# Side-chain substitutions in a nanobody against a cupin domain-containing protein

A helical surface that mixes hydrophobic and charged side chains poses a chemical problem: a binder must cover the nonpolar groups while leaving the charges hydrated or paired. The site studied here, on a cupin domain-containing protein from Alphaproteobacteria, was largely of this kind. All structures and binding effects were computed, not measured.

Target sequence: MTSTRRETLIQMSAVTALLGTLIHPAQAATRRGSAARELPDWVRKTDELTAFLRAESLSVADWRTGLDQLFAQVSLDDILRDTDFTARSEAAGFAEKGVATANIKWDDGTNRRLSFFSKIFAIGKGRAIIPHGHAGMVSAHLPLSGAMHLRQYDQLERNETALRIRPTVDREVRPGDLSSIGMEADNIHWFVATEPAHTLDTIVTGVDESAAQAFDIFNLDMDEASREPNGDLIAPRMGVAEALAKYG

Starting nanobody (VHH): QVQLQESGGGLVQAGGSLRLSCAASGNVSSSNLMGWYRQAPGKEREFVASILFGDFRFYADSVKGRFTISRDNAKNTVYLQMNSLKPEDTAVYYCAVFRPSYGPGGSTLAYWGQGTQVTVSS

Predicted structure:
Amino acid sequence: MTSTRRETLIQMSAVTALLGTLIHPAQAATRRGSAARELPDWVRKTDELTAFLRAESLSVADWRTGLDQLFAQVSLDDILRDTDFTARSEAAGFAEKGVATANIKWDDGTNRRLSFFSKIFAIGKGRAIIPHGHAGMVSAHLPLSGAMHLRQYDQLERNETALRIRPTVDREVRPGDLSSIGMEADNIHWFVATEPAHTLDTIVTGVDESAAQAFDIFNLDMDEASREPNGDLIAPRMGVAEALAKYG
Amino acid sequence: QVQLQESGGGLVQAGGSLRLSCAASGNVSSSNLMGWYRQAPGKEREFVASILFGDFRFYADSVKGRFTISRDNAKNTVYLQMNSLKPEDTAVYYCAVFRPSYGPGGSTLAYWGQGTQVTVSS
Repeated sequence: MTSTRRETLIQMSAVTALLGTLIHPAQAATRRGSAARELPDWVRKTDELTAFLRAESLSVADWRTGLDQLFAQVSLDDILRDTDFTARSEAAGFAEKGVATANIKWDDGTNRRLSFFSKIFAIGKGRAIIPHGHAGMVSAHLPLSGAMHLRQYDQLERNETALRIRPTVDREVRPGDLSSIGMEADNIHWFVATEPAHTLDTIVTGVDESAAQAFDIFNLDMDEASREPNGDLIAPRMGVAEALAKYG
Repeated sequence: QVQLQESGGGLVQAGGSLRLSCAASGNVSSSNLMGWYRQAPGKEREFVASILFGDFRFYADSVKGRFTISRDNAKNTVYLQMNSLKPEDTAVYYCAVFRPSYGPGGSTLAYWGQGTQVTVSS
């Protein structure tokens, strides 16, 4: 079963909006060229942790533990300064539906590509990072402002039409409350802003070298999920346009 | 180039303790991931513990609470304190140092010691 060209372009845009700016045409902050400078220490350590993850000398679980340790050592104020948060959040604004994004290009003056991507999501009150699962990637969210309702689930099984998932997290998150996904553990996430909010997303793709794609995203119809006796859910997959209409 | 020399292995009764040391020579920094792996006869080599930046510590579940990894950056030496030893801990213990690699494929340069035998008698 193949998507229409429009649905394919919308699917690519949803992936790009998790990594870029295309689900909503709200203007993303664009970083102008600047003089070369040393990376912030926490950015360098993120890059080093992630390089060991890519080389499989750290497991995904240990990468997640390493990020917890790192962000416990770094003040929120330093992160807000180092990401140029005030300027980027003002330039991004908020989308009427879904999210607005601002990409962060870390530049140490060498043109070297870091092992991860960074972006800030801006989520208006009542809007969402829509419910979805992942393949071939891991990520971590650090709330920077506001408040969100976070739900997470383990990804247990996947086929072409549905995912079997298990609830793991259901809580409010506020600035500093780091969360992350693994390849199975906490892999599905859904953030609904209860106040206008921003979150820093650290994104690592290409972590499953056996996969044909560097990553994939599976949007889920949580309203149509069925519950098994043990509490697991079978959630149908859905197209990104419908998911945004329903949950965005 | 990095060379690694393990020491501190031996025979110990169950419930006992041993402290392994791994001295690294050559160009090693706090950005290198240093750790311990072990291999029992007929089994695959498995992760035990590692340390990064001098204070980020990672452990296999089977050793959490019993083993402690530490590093002396001035001596380029990593230690594994092994307490409450069990016969299942019997293995050759290898020290490893990994350098980050940012090139295609994500491979890390790895350096391994010759190993030191730990035998835990029941």

Residues are numbered sequentially along each chain, without an antibody numbering scheme. Substitutions always refer to the binder, and each variant was built on and compared with the best design so far.

## 1. Positions 56 and 106

Phe56Ile + Gly106Ile was predicted to bind better and became the best design so far. In CDR2, Ile56 still lay against target Gly66, Gln69 and Leu70 but no longer reached Leu49 or Gln73. In CDR3, position 106 exchanged a backbone hydrogen bond with target Ala55 for packing against Ala51 and Arg54.

Binder Thr108 gained a hydrogen bond to target Ser57, while binder Asp55 lost its bond to target Gln73 and binder Phe98 its packing with target Ser57. The new CDR3 contacts may have outweighed the losses, although neither substitution was tested alone.

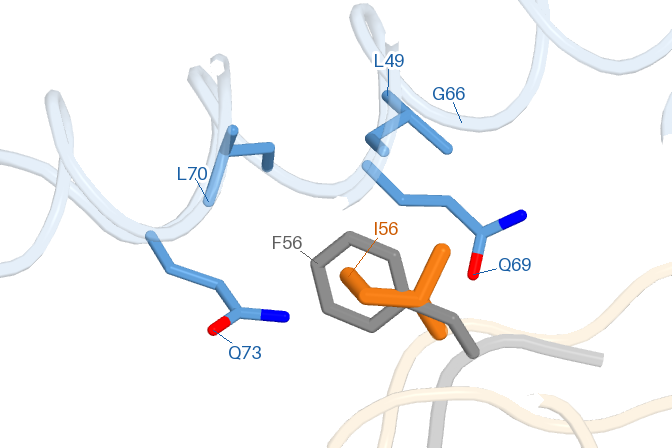
Phe56Ile, with the old side chain gray, the new one orange, and target Leu49, Gly66, Gln69, Leu70 and Gln73 blue. Each close-up shows one of several predicted models, with close polar atoms joined by dashes; the text counts only contacts that most of the models share.

## 2. Positions 98, 100 and 105

Phe98Leu + Pro100Leu + Gly105Arg ranked better, and all three CDR3 substitutions were carried forward. Pro100 had rested on target Phe52, whereas leucine also reached Glu48 and Ala51. Leu98 only grazed target Phe52, where phenylalanine had packed, and Arg105 brushed target Glu56, where glycine had no steady partner. Broader coverage of the helix possibly helped, but the gain could not be assigned to one position.

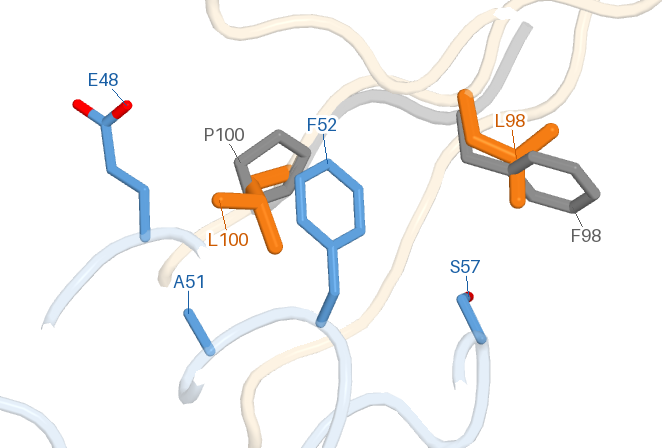
Pro100Leu and Phe98Leu beside target Glu48, Ala51, Phe52 and Ser57.

## 3. Positions 58, 100 and 102

Phe58Ser + Leu100Ala + Tyr102Ala was predicted to bind far more weakly and was discarded. Ser58 in CDR2 retained target Asp62 but lost Leu58 and Gly66. Ala100 reached only target Phe52, and Ala102 gave up the tyrosine's contacts with target Ala51 and Arg112. Shortening three side chains probably removed too much buried surface.

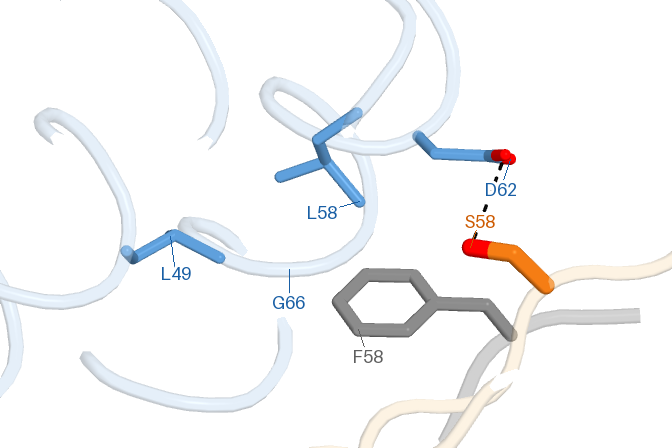
Phe58Ser with target Leu49, Leu58, Asp62 and Gly66.

## 4. Positions 57, 98 and 100

Arg57Pro + Leu98Ile + Leu100Val underperformed in silico. Position 57 in CDR2 lost its backbone hydrogen bond to target Gln69. Ile98 packed more closely against target Phe52, while Val100 kept target Ala51 and Phe52 but lost Glu48. Proline lacks an amide hydrogen and restricts the backbone, making it a plausible, though unisolated, cause.

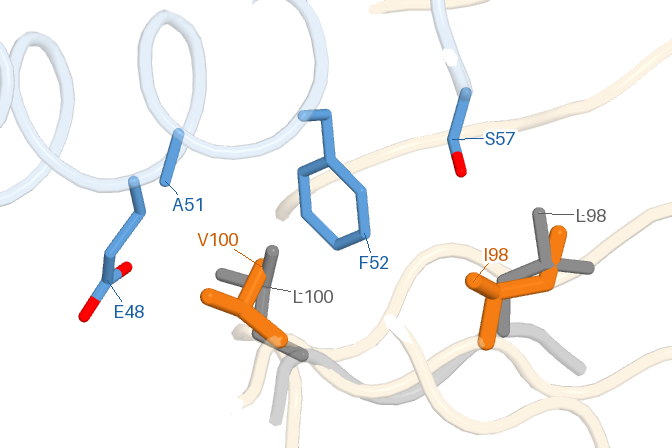
Leu100Val and Leu98Ile near target Glu48, Ala51, Phe52 and Ser57.

## 5. Positions 31, 58 and 106

Ser31Gly + Phe58Ile + Ile106Val ranked worse. Glycine removed the CDR1 hydrogen bond to target Glu48, and Ile58 kept target Asp62 without covering Leu58 or Gly66. Val106 stayed on target Arg54 and traded Ala51 for Ala55. The losses at binder positions 31 and 58 seemed likelier causes than this exchange.

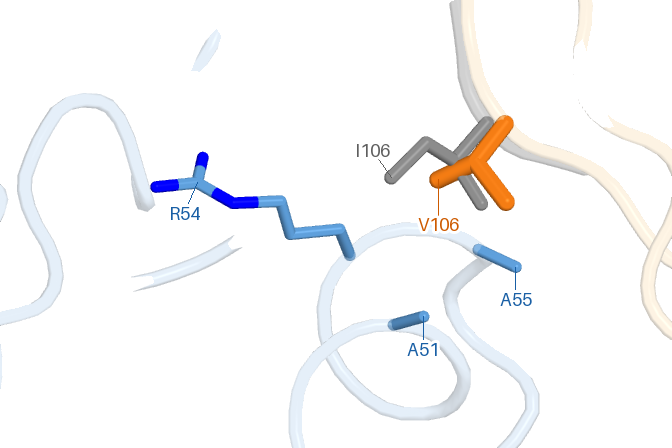
Ile106Val with target Ala51, Arg54 and Ala55.

## 6. Positions 32 and 100

Asn32Asp + Leu100Pro left predicted binding about the same and was not adopted. Position 32 in CDR1 skimmed target Phe52 with either side chain. Pro100 held target Ala51 and Phe52 but lost Glu48, while binder Arg105 gained contact with target Glu209. Leucine's longer reach thus appeared dispensable, or was compensated elsewhere.

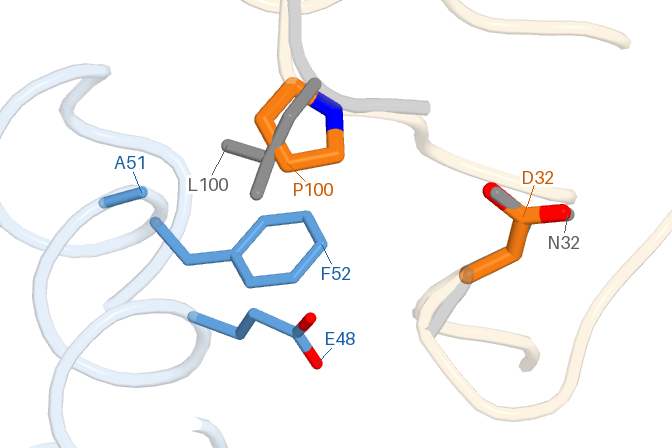
Leu100Pro and Asn32Asp beside target Glu48, Ala51 and Phe52.

## 7. Positions 52 and 56

With Leu52Ile + Ile56Leu, the ranking hardly moved, and the best design so far stood. In CDR2, Ile52 kept target Phe52 but lost Leu49, and Leu56 kept target Gln69 and Leu70 but lost Gly66. Binder Phe58 gained target Thr65. These isomer swaps conserved size and hydrophobicity, which probably allowed the loop to repack.

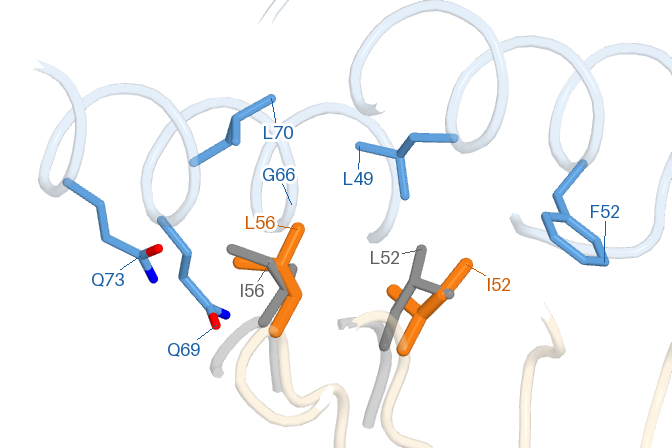
Ile56Leu and Leu52Ile among target Leu49, Phe52, Gly66, Gln69 and Leu70.

## 8. Positions 53 and 106

Phe53Trp + Ile106Thr performed comparably in silico and was not retained. Phe53 in CDR2 had lain against target Lys45 and Glu48; tryptophan packed against Lys45 and Leu49 and hydrogen-bonded to Glu48. Thr106 kept target Ala51 but lost Arg54. A gain and a loss may have cancelled, or both may have been minor.

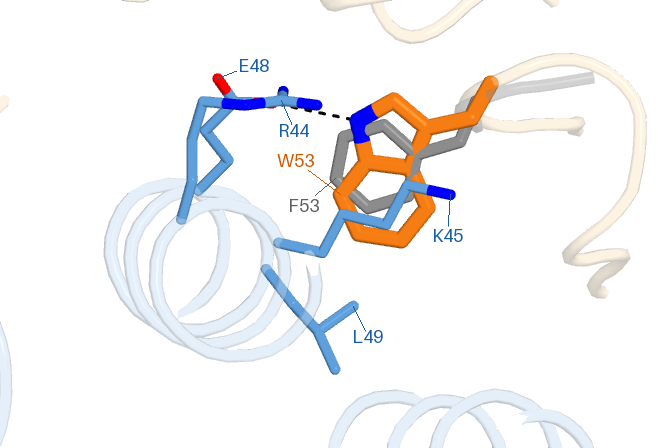
Phe53Trp with target Arg44, Lys45, Glu48 and Leu49.

## 9. Positions 53, 58 and 100

Phe53Ser + Phe58Trp + Leu100Pro ranked far worse. Ser53 still met target Lys45 and hydrogen-bonded to Glu48, while Pro100 retained only target Phe52. Trp58 kept the phenylalanine's partners, added target Leu49, and hydrogen-bonded to Thr65 and the Asp62 backbone. Binder Ser31 and Leu52 gained packing against target Glu48, and binder Asp55 formed a salt bridge with target Lys45. These contacts, many of them gains, did not explain so large a decline.

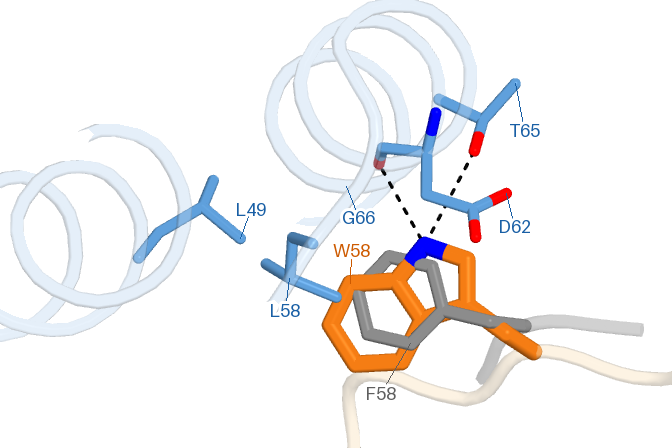
Phe58Trp beside target Leu49, Leu58, Asp62, Thr65 and Gly66.

## 10. Positions 33 and 55

Leu33Ile + Asp55Ser was predicted to bind about equally well and was set aside. Ile33 in CDR1 preserved the packing against target Phe52 and Leu58. Asp55 in CDR2 had only brushed target Lys45, Gln69 and Gln73, whereas serine bonded to Gln73 through both backbone and side chain. Those hydrogen bonds perhaps just replaced bonds to water.

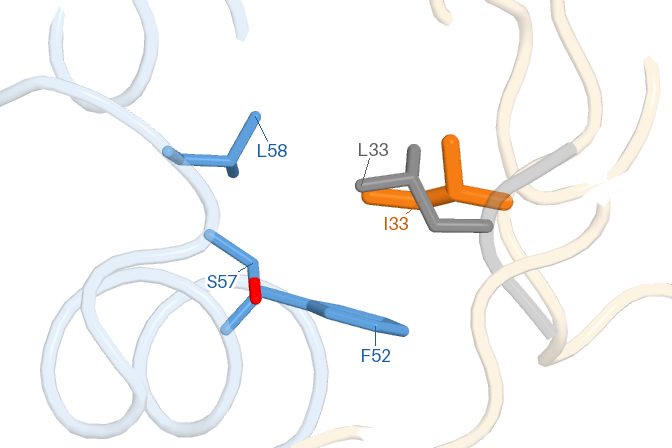
Leu33Ile near target Phe52, Ser57 and Leu58.

## 11. Positions 100 and 105

Leu100Tyr + Arg105Lys was predicted to destabilize the complex. Tyr100 kept leucine's partners and added a hydrogen bond to target Glu48. Lys105 replaced a glancing contact with target Glu56 by a salt bridge to Glu209. Binder Tyr102 also bonded to target Asp47, and binder Ile106 reached target Ala55. The contacts left the decline unexplained, although desolvating polar groups can cost more than pairing them returns.

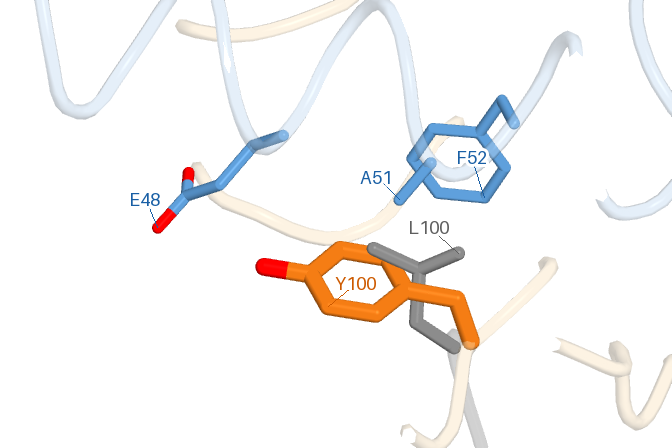
Leu100Tyr with target Glu48, Ala51 and Phe52.

## 12. Positions 52, 98 and 100

Leu52Glu + Leu98Thr + Leu100Ser underperformed severely in silico. The variant could not be placed reliably on the target, so its contacts were unknown. Leu52 had packed against target Leu49 and Phe52, Leu100 had also covered that aromatic ring, and Leu98 had grazed it. Polar or charged replacements presumably suited this hydrophobic patch poorly.

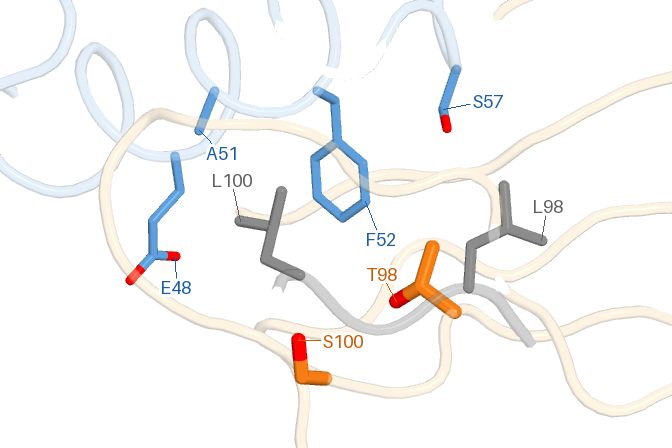
Leu100Ser and Leu98Thr, overlaid on the earlier design's pose, with target Glu48, Ala51, Phe52 and Ser57.

## 13. Positions 31, 52 and 58

Ser31Gly + Leu52Asn + Phe58Arg was predicted to bind far worse, and no trustworthy binding geometry emerged. The substitutions removed the serine that had bonded to target Glu48 and the nonpolar side chains that had covered target Leu49, Phe52, Leu58 and Gly66. Loss of hydrophobic character in CDR2 was a likely contributor.

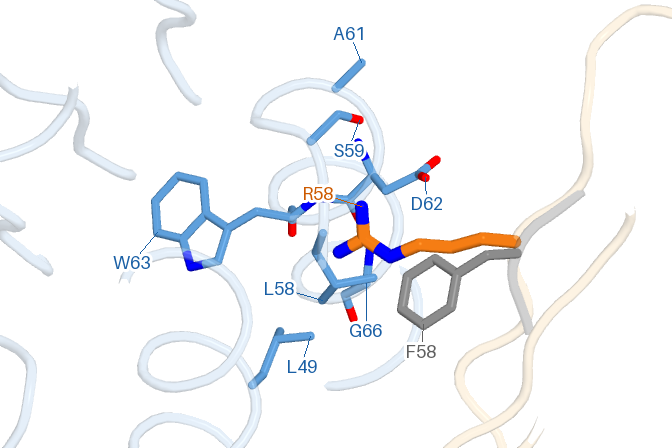
Phe58Arg, overlaid on the earlier design's pose, near target Leu49, Leu58, Asp62 and Gly66.

## 14. Positions 53, 56 and 106

Phe53Tyr + Ile56Leu + Ile106Tyr ranked about level with the best design so far and did not replace it. Tyr53 stayed on target Lys45 and hydrogen-bonded to Glu48, Leu56 lost target Gly66, and Tyr106 added target Ala55 and Ser115 to Ala51 and Arg54. Binder Phe58 gained target Thr65, but binder Leu52 and Tyr102 lost target Leu49 and Ala51, respectively. Position 106 apparently had room for a ring.

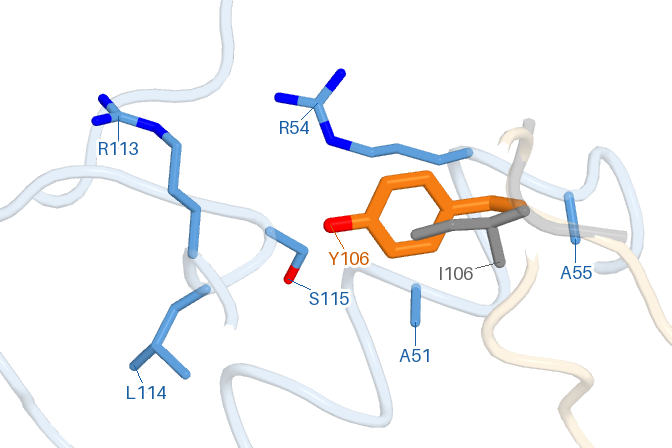
Ile106Tyr beside target Ala51, Arg54, Ala55 and Ser115.

## 15. Positions 53 and 56

Weaker binding was predicted for Phe53Glu + Ile56Gln. Glu53 replaced aromatic packing with a negative charge close to target Glu48, and Gln56 kept target Gly66 but lost Gln69 and Leu70. Target Glu48 gained packing with binder Leu52 and a bond to the binder's Gly54 backbone, but lost binder Leu100; binder Tyr102 also left target Ala51. Charge repulsion and reduced nonpolar packing may both have contributed.

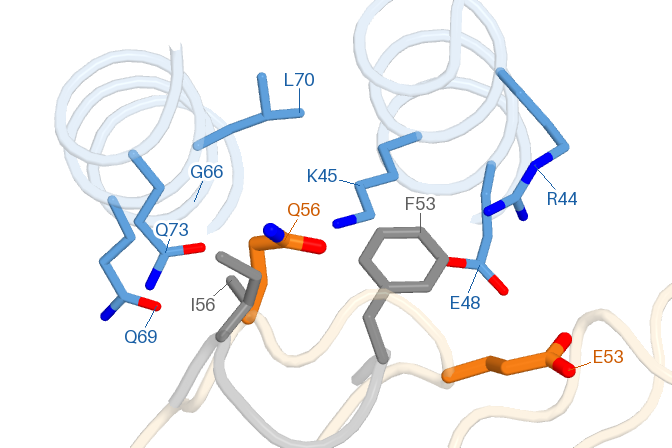
Ile56Gln and Phe53Glu with target Lys45, Glu48, Gly66, Gln69 and Leu70.

## 16. Positions 53 and 106

Phe53Tyr + Ile106Val made little difference to predicted binding and was not kept. Tyr53 again retained target Lys45 and exchanged packing against Glu48 for a hydrogen bond. Val106 held target Arg54 while shifting from Ala51 to Ala55. Both positions seemed tolerant of conservative substitution.

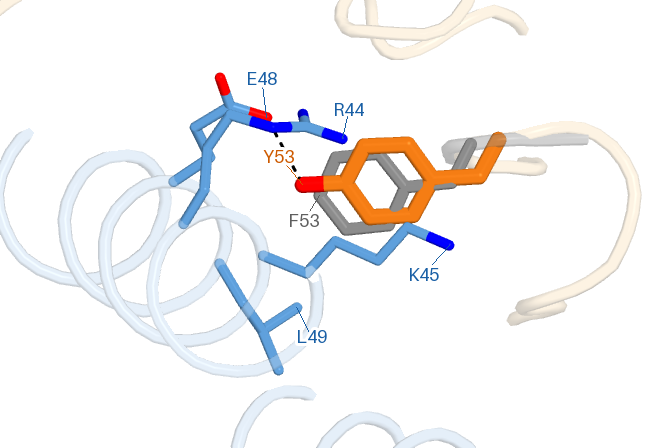
Phe53Tyr near target Arg44, Lys45, Glu48 and Leu49.

## Final design and preferences of the site

The overall best was variant 2, carrying Phe56Ile + Phe98Leu + Pro100Leu + Gly105Arg + Gly106Ile. It ranked far better than the starting nanobody, and its interface was predicted with confidence.

Final sequence: QVQLQESGGGLVQAGGSLRLSCAASGNVSSSNLMGWYRQAPGKEREFVASILFGDIRFYADSVKGRFTISRDNAKNTVYLQMNSLKPEDTAVYYCAVLRLSYGPRISTLAYWGQGTQVTVSS

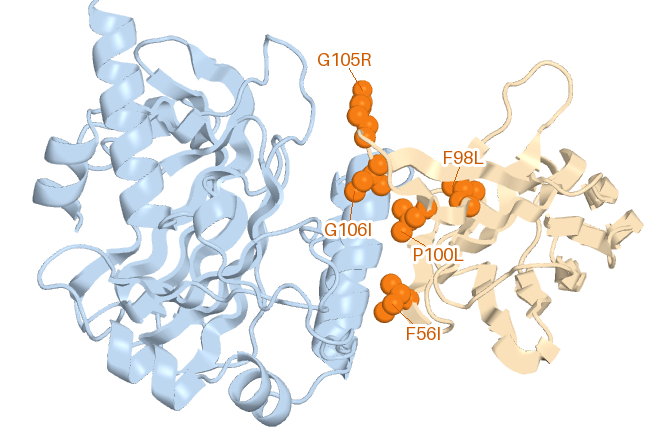
The final complex, with the target pale blue, the binder pale orange, and side chains that differ from the start as orange spheres.

The predictions favored hydrophobic coverage of target Leu49, Phe52, Leu58 and Leu70. This came from leucine or isoleucine at binder positions 33, 52 and 56 and from phenylalanine at 58. Every variant replacing Phe58 ranked worse or far worse, although each carried other substitutions.

In CDR3, they favored leucine at 100, with proline tolerated in one setting, and Tyr102 against target Ala51 and Arg112. Position 106 accepted several uncharged side chains, and position 53 in CDR2 accepted phenylalanine, tyrosine or tryptophan. Binder Ser31, the Arg57 backbone and Thr108 supplied hydrogen bonds to target Glu48, Gln69 and Ser57, respectively.

Because substitutions came in groups, these preferences remained inferences. The predictions disfavored polar or charged residues at binder positions 52 and 58, an acid at 53 facing target Glu48, proline at 57, and shortening several packing side chains together. They favored preserving the nonpolar fit over adding hydrogen bonds or salt bridges.